An exposed tyrosine, set within a Cys-Pro-Tyr-Cys motif, marked the binding site on the target, a glutaredoxin from Aeromonadaceae. All structures and binding outcomes here were computational estimates, and none was measured.

The target sequence was: MSLPAVSDLNRLSLYMRPSCPYCVRVADFCGQAEIALENRNIAEGIHLEALMTGGGKRQVPCLQIIDDQGQSHWLYESLDIIGYLKQQFAI

The starting antibody Fv was: VH: QVQLVQSGAEVKKPGASVKVSCKASGYTYTLYSVNWMRQAPGQGLEWMGWIRTFIDAITYADKFQGRVTFTLDTSISTAYMELSRLRSDDTAVYYCAREASSYVDEDSDKWGQGTLVTVSS VL: DVVMTQSPLSLPVTLGQPASISCRSSQSKKKKLKIQDLHWYLQKPGQSPQLLIYLISYRAWGVPDRFSGSGSGTDFTLKISRVEAEDVGVYYCMQDLEVPRTFGQGTKLEIK

In silico complex, binder last:
């Protein structure tokens, strides 16, 4: 299944925990690449609920990608997230 | 718990091709990305490349570009590596591995048992 | 390609004593963001490699706390506080800062 193409950071949100090593990996990449993702800490119940309902797994990091139709796609795995961001922002 | 089971050992002549399979098993597990490595006898590990289906990325290390092909059939959770125009220095144990680059217990990394490919005349 | 240099390549250790393995990466021109992309694997005799330490210092699931990782920049260290018989094998560091991923040459740990 192909992930939607996105050029607008407003359509991306990173579900995370600050102490998660793979989440820090994504955050460090984003900082160096000057990509400011909205972070959604799953310690907050509303974000955990959204992750479980949409993504289906209690795993972080997970990138929520909102397509042109308003549908959410949920991408797990730090290296896939970084790879997707590289593709979308030509890094 | 996930296991990666690879196809059996093969003996090939120079110039031939080999196709190694790597099947994930486990309760409802589906394989979406796979790394391939090899290890020549008595030597260290060498990364050959990966296939990552969620982002449509297939990457071959430069050394193998043009000779190796990765495919992944998600419907049967099986990855394949085909190496062509075999030479004697392709003799090695070939490994598949999947890794979780997420914070996940138990099965964050899993390597197959390895497949010995021997290339001799 | 990033070259990973391990030392020592052969490490005989007395049971119960500490062990330390060093891994150094060559510098990459492309790179600044790489502080956490260093991993350690153990290949026990006759087995596939298994992950010990990921992202410099985090132990993989099931890895005893006598294993620890540290480092920054280009210099990284794996320590075993008290070597046990089950620790025998070849240790590899691996970087995934840049493609292609590259491994160190391996450090063979043996009980002397």
């Amino acid at each position: 299944m192909s992930l939607p193409a996105v050029s607008d950071l407003n359509r991306l949100s990173l579900y995370m925990r600050p102490s998660c090593p793979y989440c820090v990996r994504v955050a460090d990449f984003c900082g160096q690449a000057e990509i400011a993702l909205e972070n959604r800490n799953i310690a907050e119940g509303i974000h955990l609920e959204a992750l479980m309902t949409g993504g289906g797994k209690r795993q972080v990091p997970c990138l929520q990608i909102i397509d042109d139709q308003g549908q959410s796609h949920w991408l797990y795995e730090s290296l896939d997230i970084i790879g997707y961001l590289k593709q979308q922002f030509a890094i | 718990q996930v296991q990666l089971v690879q196809s059996g050992a093969e003996v090939k002549k120079p110039g031939a091709s080999v196709k190694v399979s790597c099947k994930a098993s486990g309760y409802t597990y589906t394989l979406y990305s796979v790394n391939w490595m090899r290890q020549a006898p008595g030597q260290g590990l060498e990364w050959m490349g990966w296939i990552r289906t969620f982002i449509d990325a297939i990457t071959y290390a430069d050394k193998f570009q043009g000779r190796v092909t990765f495919t992944l059939d998600t419907s049967i959770s099986t990855a394949y590596m085909e190496l062509s125009r075999l030479r004697s220095d392709d003799t090695a144990v070939y490994y598949c591995a999947r890794e979780a680059s997420s914070y996940v217990d138990e099965d964050s990394d899993k390597w197959g048992q390895g497949t010995l490919v021997t290339v001799s005349s | 390609d990033v070259v990973m240099t391990q030392s020592p390549l052969s490490l005989p250790v007395t049971l119960g004593q500490p062990a330390s393995i060093s891994c150094r990466s060559s510098q990459s021109k492309k790179k600044k963001l790489k502080i956490q992309d260093l991993h350690w694997y153990l290949q026990k005799p006759g087995q596939s490699p298994q992950l010990l330490i990921y992202l410099i210092s985090y132990r993989a699931w099931g890895v005893p706390d006598r294993f620890s990782g540290s480092g920054s920049g280009t210099d990284f260290t794996l320590k075993i506080s008290r070597v046990e018989a089950e620790d025998v094998g070849v240790y590899y560091c691996m970087q995934d800062l840049e493609v292609p991923r590259t491994f160190g040459q391996g450090t063979k740990l043996e009980i002397k």

Numbering ran sequentially along each chain, with binder residues labelled heavy or light and all others belonging to the target. Each candidate was built from the reference, the best design so far, and compared with it.

The first candidate, with heavy Phe54→Asp, heavy Tyr103→Asn and light Tyr54→Val, came out far behind in the prediction. Heavy Tyr103 had rested against Cys20, and light Tyr54 against Pro21 and Tyr22. No reliable pose emerged, perhaps because the swaps removed aromatic surface and put an acid at heavy 54, near Asp80.

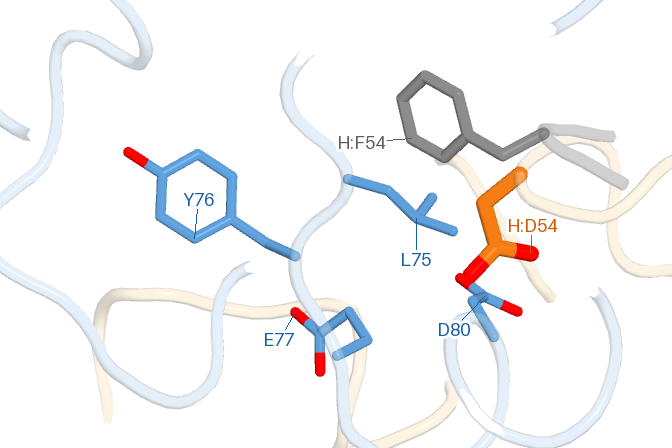
Heavy Phe54→Asp is overlaid on the reference pose near Leu75 and Asp80, with the old side chain gray, the new one orange and target residues blue. Each close-up shows one of several predicted models, with close polar atoms joined by dashes; the text follows the consensus of the predictions, so the two can differ.

With heavy Ile55→Leu, heavy Ser102→Tyr and light Tyr58→Ile, predicted affinity decreased sharply. Heavy Ile55 had contacted Asp80, and light Tyr58 had covered Pro21. Heavy Ser102 had grazed Tyr22, Gln59, Val60 and Pro61, where a ring may not have fitted, although the new pose was too uncertain to tell.

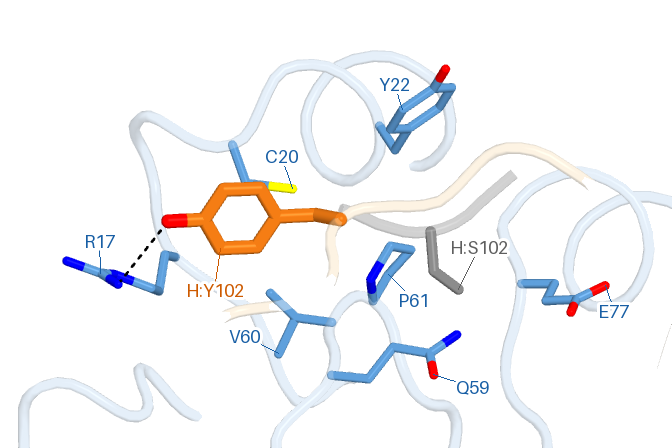
Heavy Ser102→Tyr is shown among Tyr22, Gln59, Val60, Pro61 and Glu77.

The combination of heavy Arg52→Gly, heavy Tyr103→Arg and light Tyr54→His was far inferior by the score. It could not be placed with confidence. Glycine removed the side chain that had formed a salt bridge with Asp80, while the other swaps replaced the rings lying against Cys20, Pro21 and Tyr22.

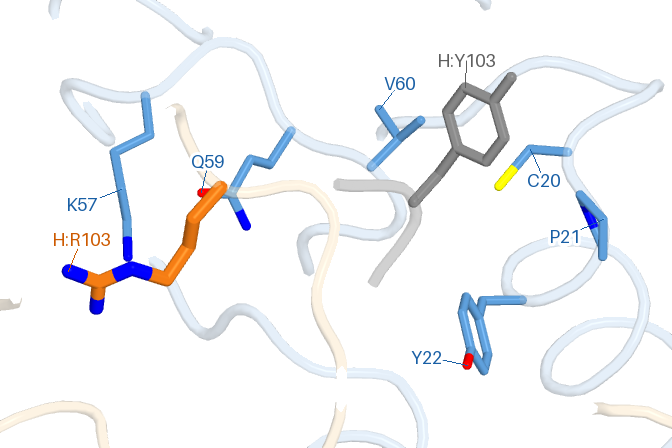
Heavy Tyr103→Arg is overlaid on the reference pose near Cys20, Gln59 and Val60.

Heavy Ala100→Asp, light Gln36→Thr and light Tyr58→Asn left predicted affinity about level and were not kept. Light Asn58 still met Pro21, suggesting that this contact did not require a ring. Light Thr36 lost only glancing contacts with Arg25 and Asp28, and heavy Asp100 appeared tolerated despite the like charge of nearby Glu77.

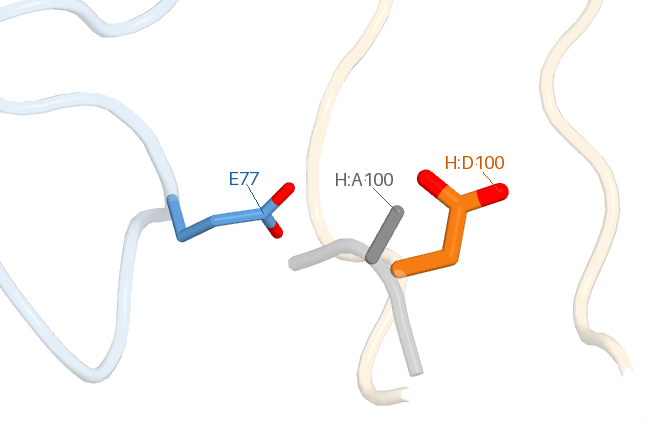
Heavy Ala100→Asp is shown beside Glu77.

Heavy Arg52→Asn, heavy Glu99→Pro and light Leu33→Lys put the next candidate far behind in the prediction. Its binding mode was unresolved. Asparagine could not preserve the salt bridge to Asp80, proline may have distorted CDR-H3, and lysine brought charge where leucine had leaned on Phe29 and Gln32.

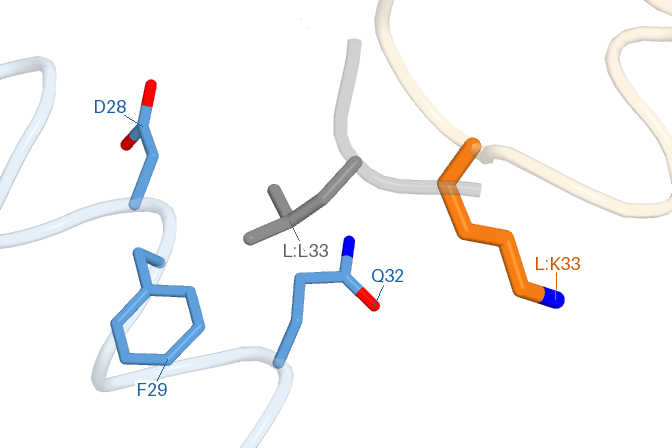
Light Leu33→Lys is overlaid on the reference pose near Asp28, Phe29 and Gln32.

After heavy Ser102→Leu, light Asp37→Thr and light Asp96→Gln, predicted affinity decreased greatly. Both light aspartates had formed salt bridges with Arg25, and neutralising them plausibly contributed to the lack of a dependable pose. Leucine's bulk at heavy 102 offered another explanation.

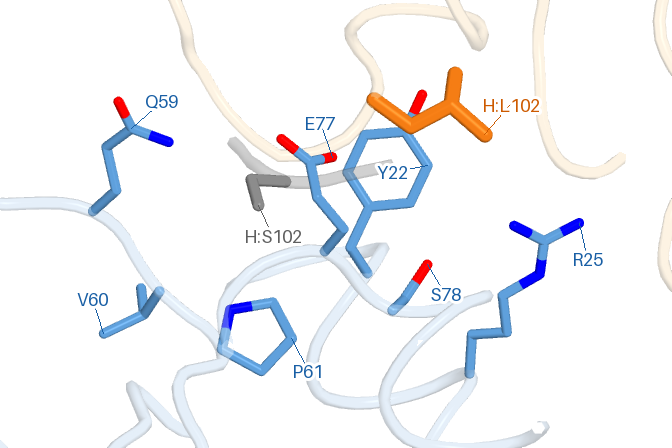
Heavy Ser102→Leu is overlaid on the reference pose near Tyr22, Pro61, Glu77 and Ser78.

A candidate carrying heavy Glu99→Arg, light Gln36→Tyr and light Tyr54→Arg was much inferior by the score. Heavy Glu99 and light Gln36 had only skimmed the target, whereas light Tyr54 had lain against Pro21 and Tyr22. Arginine may have suited those rings poorly, but no trustworthy complex was available to show it.

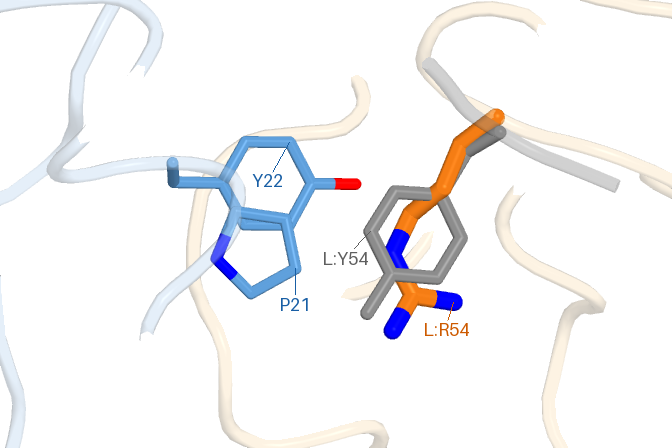
Light Tyr54→Arg is shown with Pro21 and Tyr22.

Together, heavy Ala100→Trp, light Leu33→Thr and light Leu55→Glu came out far behind in the prediction. The pose was again uncertain. Light Leu55 had nestled against Pro21, Tyr22 and Arg25, where glutamate risked burying a charge, and heavy Trp100 may have crowded Tyr22 and Glu77.

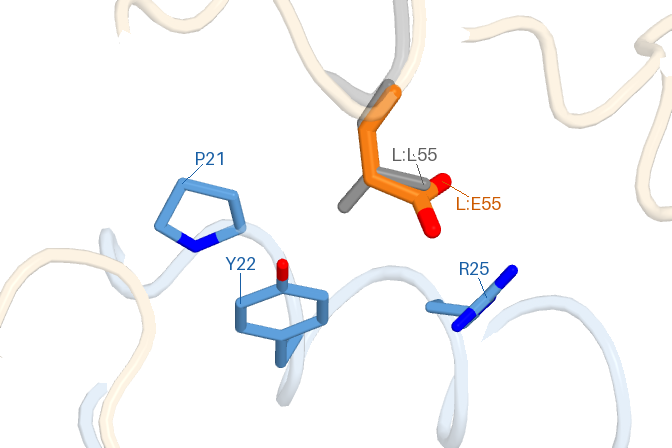
Light Leu55→Glu is overlaid on the reference pose near Pro21, Tyr22 and Arg25.

With heavy Thr53→Ala, heavy Tyr103→Asp and heavy Val104→Asn, predicted affinity increased, and this candidate became the reference. Heavy Asp103 retained the tyrosine's contact with Cys20 and its backbone hydrogen bond to Val60, while adding a salt bridge to Arg17. Heavy Asn104 exchanged packing against Gln59 for a hydrogen bond to the Arg58 backbone. Heavy Ala53 reached Met1, although light Leu33 drew back from Phe29 and Gln32. The new polar pairings probably helped, but no swap was tested alone.

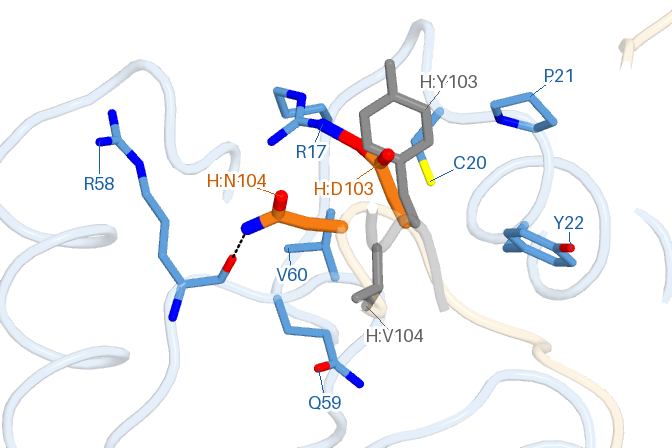
Heavy Tyr103→Asp and heavy Val104→Asn are shown with Arg17, Cys20, Arg58, Gln59 and Val60.

Heavy Phe54→Met, heavy Ile55→Ser and heavy Ala100→Phe proved far inferior by the score. In the reference, heavy Ile55 had spanned Leu75, Asp80, Gly83 and Tyr84; serine offered only a hydrogen bond to Asp80. Heavy 100 lost its backbone hydrogen bond to Tyr22, and heavy Asn104 its bond to Arg58. Heavy Met54 kept the contacts with Met1 and Leu75, making it a less likely cause.

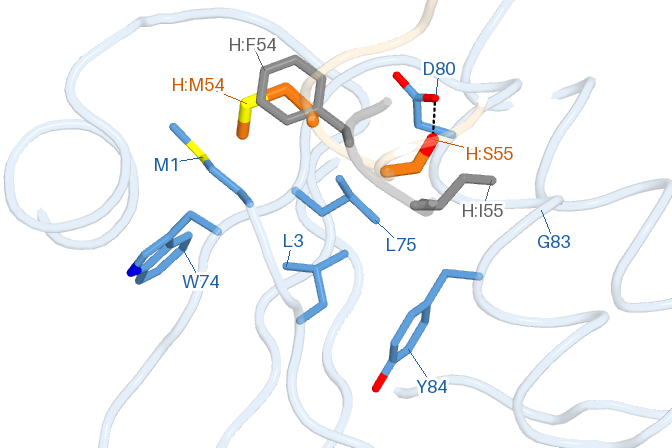
Heavy Ile55→Ser and heavy Phe54→Met are shown with Met1, Leu75, Asp80, Gly83 and Tyr84.

Heavy Ser102→Asp, light Tyr54→Ala and light Leu55→Trp came out ahead in the prediction and were carried forward. Heavy Ser102 had hydrogen-bonded to Gln59 and Glu77. Aspartate settled against Tyr22 and Pro61 and bonded to both the backbone and side chain of Ser78, which may have offset repulsion from Glu77. Light Ala54 no longer reached Tyr22, but light Trp55 hydrogen-bonded to it and extended to Arg25, possibly compensating.

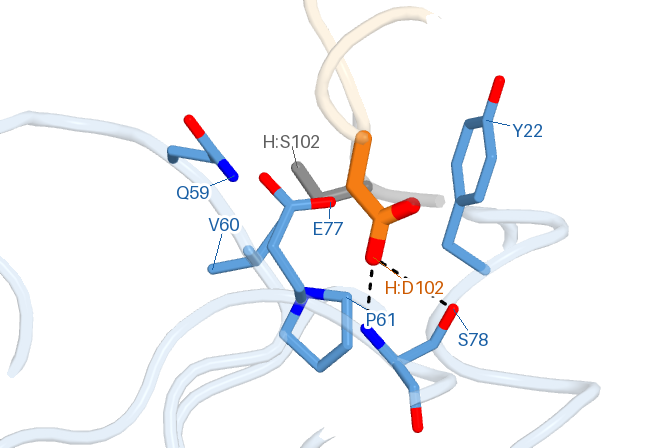
Heavy Ser102→Asp is shown with Tyr22, Pro61, Glu77 and Ser78.

On introducing heavy Glu99→Ser, light Lys30→Gln and light Lys32→Tyr, predicted affinity decreased steeply. Light Lys30 had lain against Gln32, while light Lys32 and heavy Glu99 had merely brushed Gln32 and Leu79, respectively. These modest contacts did not explain the loss of a credible pose.

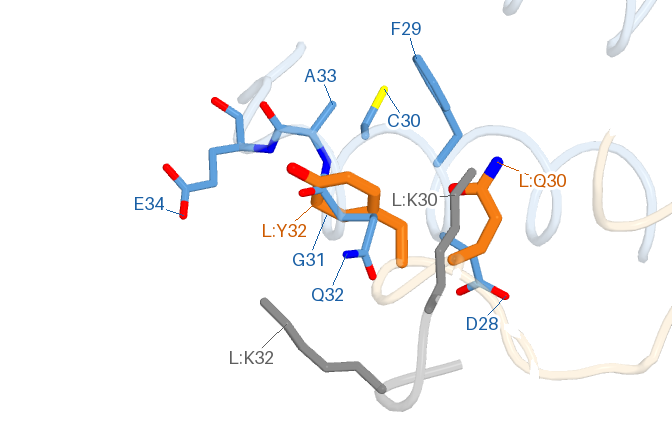
Light Lys32→Tyr and light Lys30→Gln are overlaid on the reference pose near Asp28, Gln32 and Glu34.

The candidate with heavy Ile55→Ser, light Leu33→His and light His39→Trp was greatly inferior by the score. No convincing complex was obtained. Serine again removed the hydrophobic side chain facing Leu75 and Tyr84, though replacing light Leu33 against Asp28 and Gln32, or adding bulk near Arg25, could also have mattered.

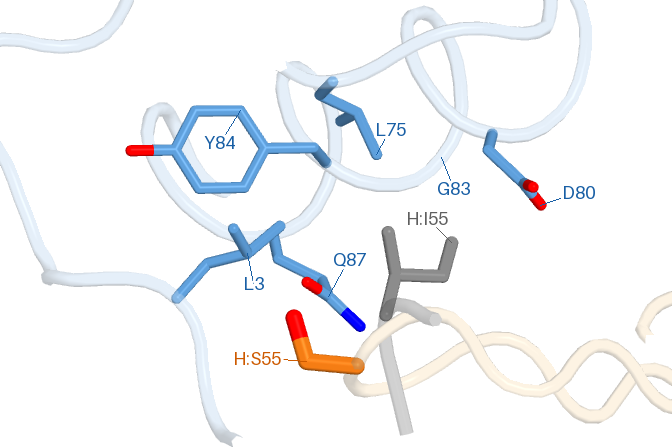
Heavy Ile55→Ser is overlaid on the reference pose near Leu75, Asp80, Tyr84 and Gln87.

Heavy Asp103→Phe, light Trp55→Leu and light Arg101→Tyr came out behind in the prediction. Heavy Phe103 rested on Gln59, giving up the Arg17 salt bridge and the hydrogen bond to the Val60 backbone, a plausible source of the decline. Light Leu55 preserved the packing but lost the hydrogen bond to Tyr22, and light 101 remained marginal beside Leu79.

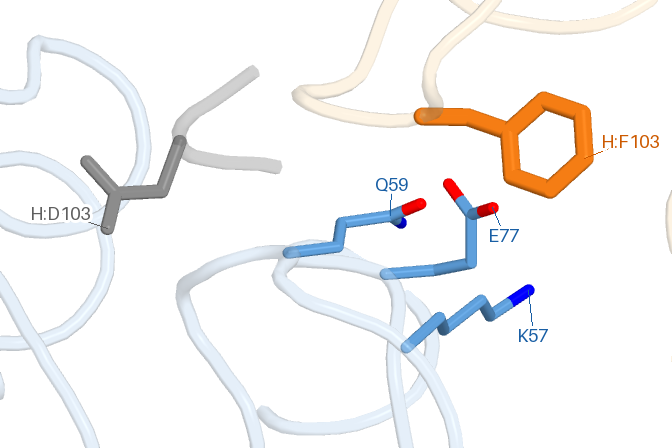
Heavy Asp103→Phe is shown near Lys57, Gln59 and Glu77, with the reference overlaid on the new pose.

With heavy Phe54→Arg, light Ala54→Tyr and light Trp55→Leu, predicted affinity increased, and the swaps were kept. Where phenylalanine had made only faint contact, heavy Arg54 lay along Leu75 and formed a salt bridge with Asp80, matching its aliphatic stem and charged tip to that patch. Light Tyr54 regained Tyr22, while light Leu55 retained only Pro21. The gain could have come from the arginine, the restored light pair or both.

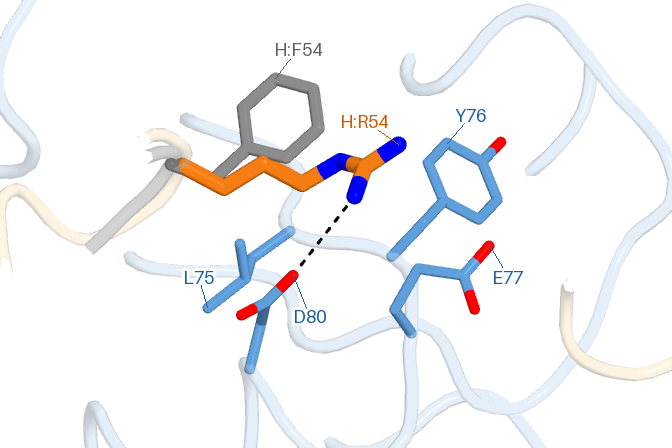
Heavy Phe54→Arg is shown with Leu75, Tyr76, Glu77 and Asp80.

That candidate was the best overall, with a confidently modelled interface and a predicted affinity far above the start. It carried heavy Ala53, Arg54, Asp102, Asp103 and Asn104 alongside the original light chain.

Its sequence was: VH: QVQLVQSGAEVKKPGASVKVSCKASGYTYTLYSVNWMRQAPGQGLEWMGWIRARIDAITYADKFQGRVTFTLDTSISTAYMELSRLRSDDTAVYYCAREASDDNDEDSDKWGQGTLVTVSS VL: DVVMTQSPLSLPVTLGQPASISCRSSQSKKKKLKIQDLHWYLQKPGQSPQLLIYLISYRAWGVPDRFSGSGSGTDFTLKISRVEAEDVGVYYCMQDLEVPRTFGQGTKLEIK

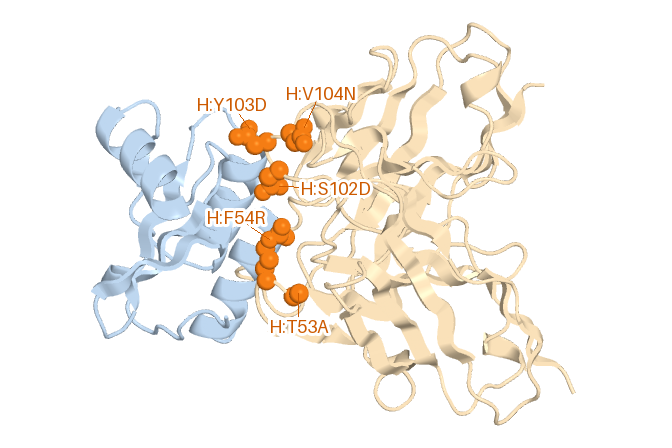
The final complex is shown with the target pale blue, the binder pale orange and side chains differing from the start as orange spheres.

Taken together, the predictions favored a binder that answered the target's charges locally: heavy Arg52 and Arg54 for Asp80, heavy Asp103 for Arg17, and light Asp37 and Asp96 for Arg25. At the centre they favored short hydrogen-bonding side chains, with heavy Ser101 facing Glu77 and heavy Asp102 facing Ser78. Hydrophobic packing came from heavy Ile55 against Leu75 and Tyr84, and from light Tyr54, Leu55 and Tyr58 over Pro21 and Tyr22, although alanine at light 54 was accommodated beside light Trp55. Because swaps were always grouped, the liabilities remained inferences. The predictions argued against removing the partners of Arg17, Arg25 or Asp80, placing bulky side chains at heavy 100 or 102, shrinking heavy Ile55 to serine, and replacing heavy Glu99 or light Leu33.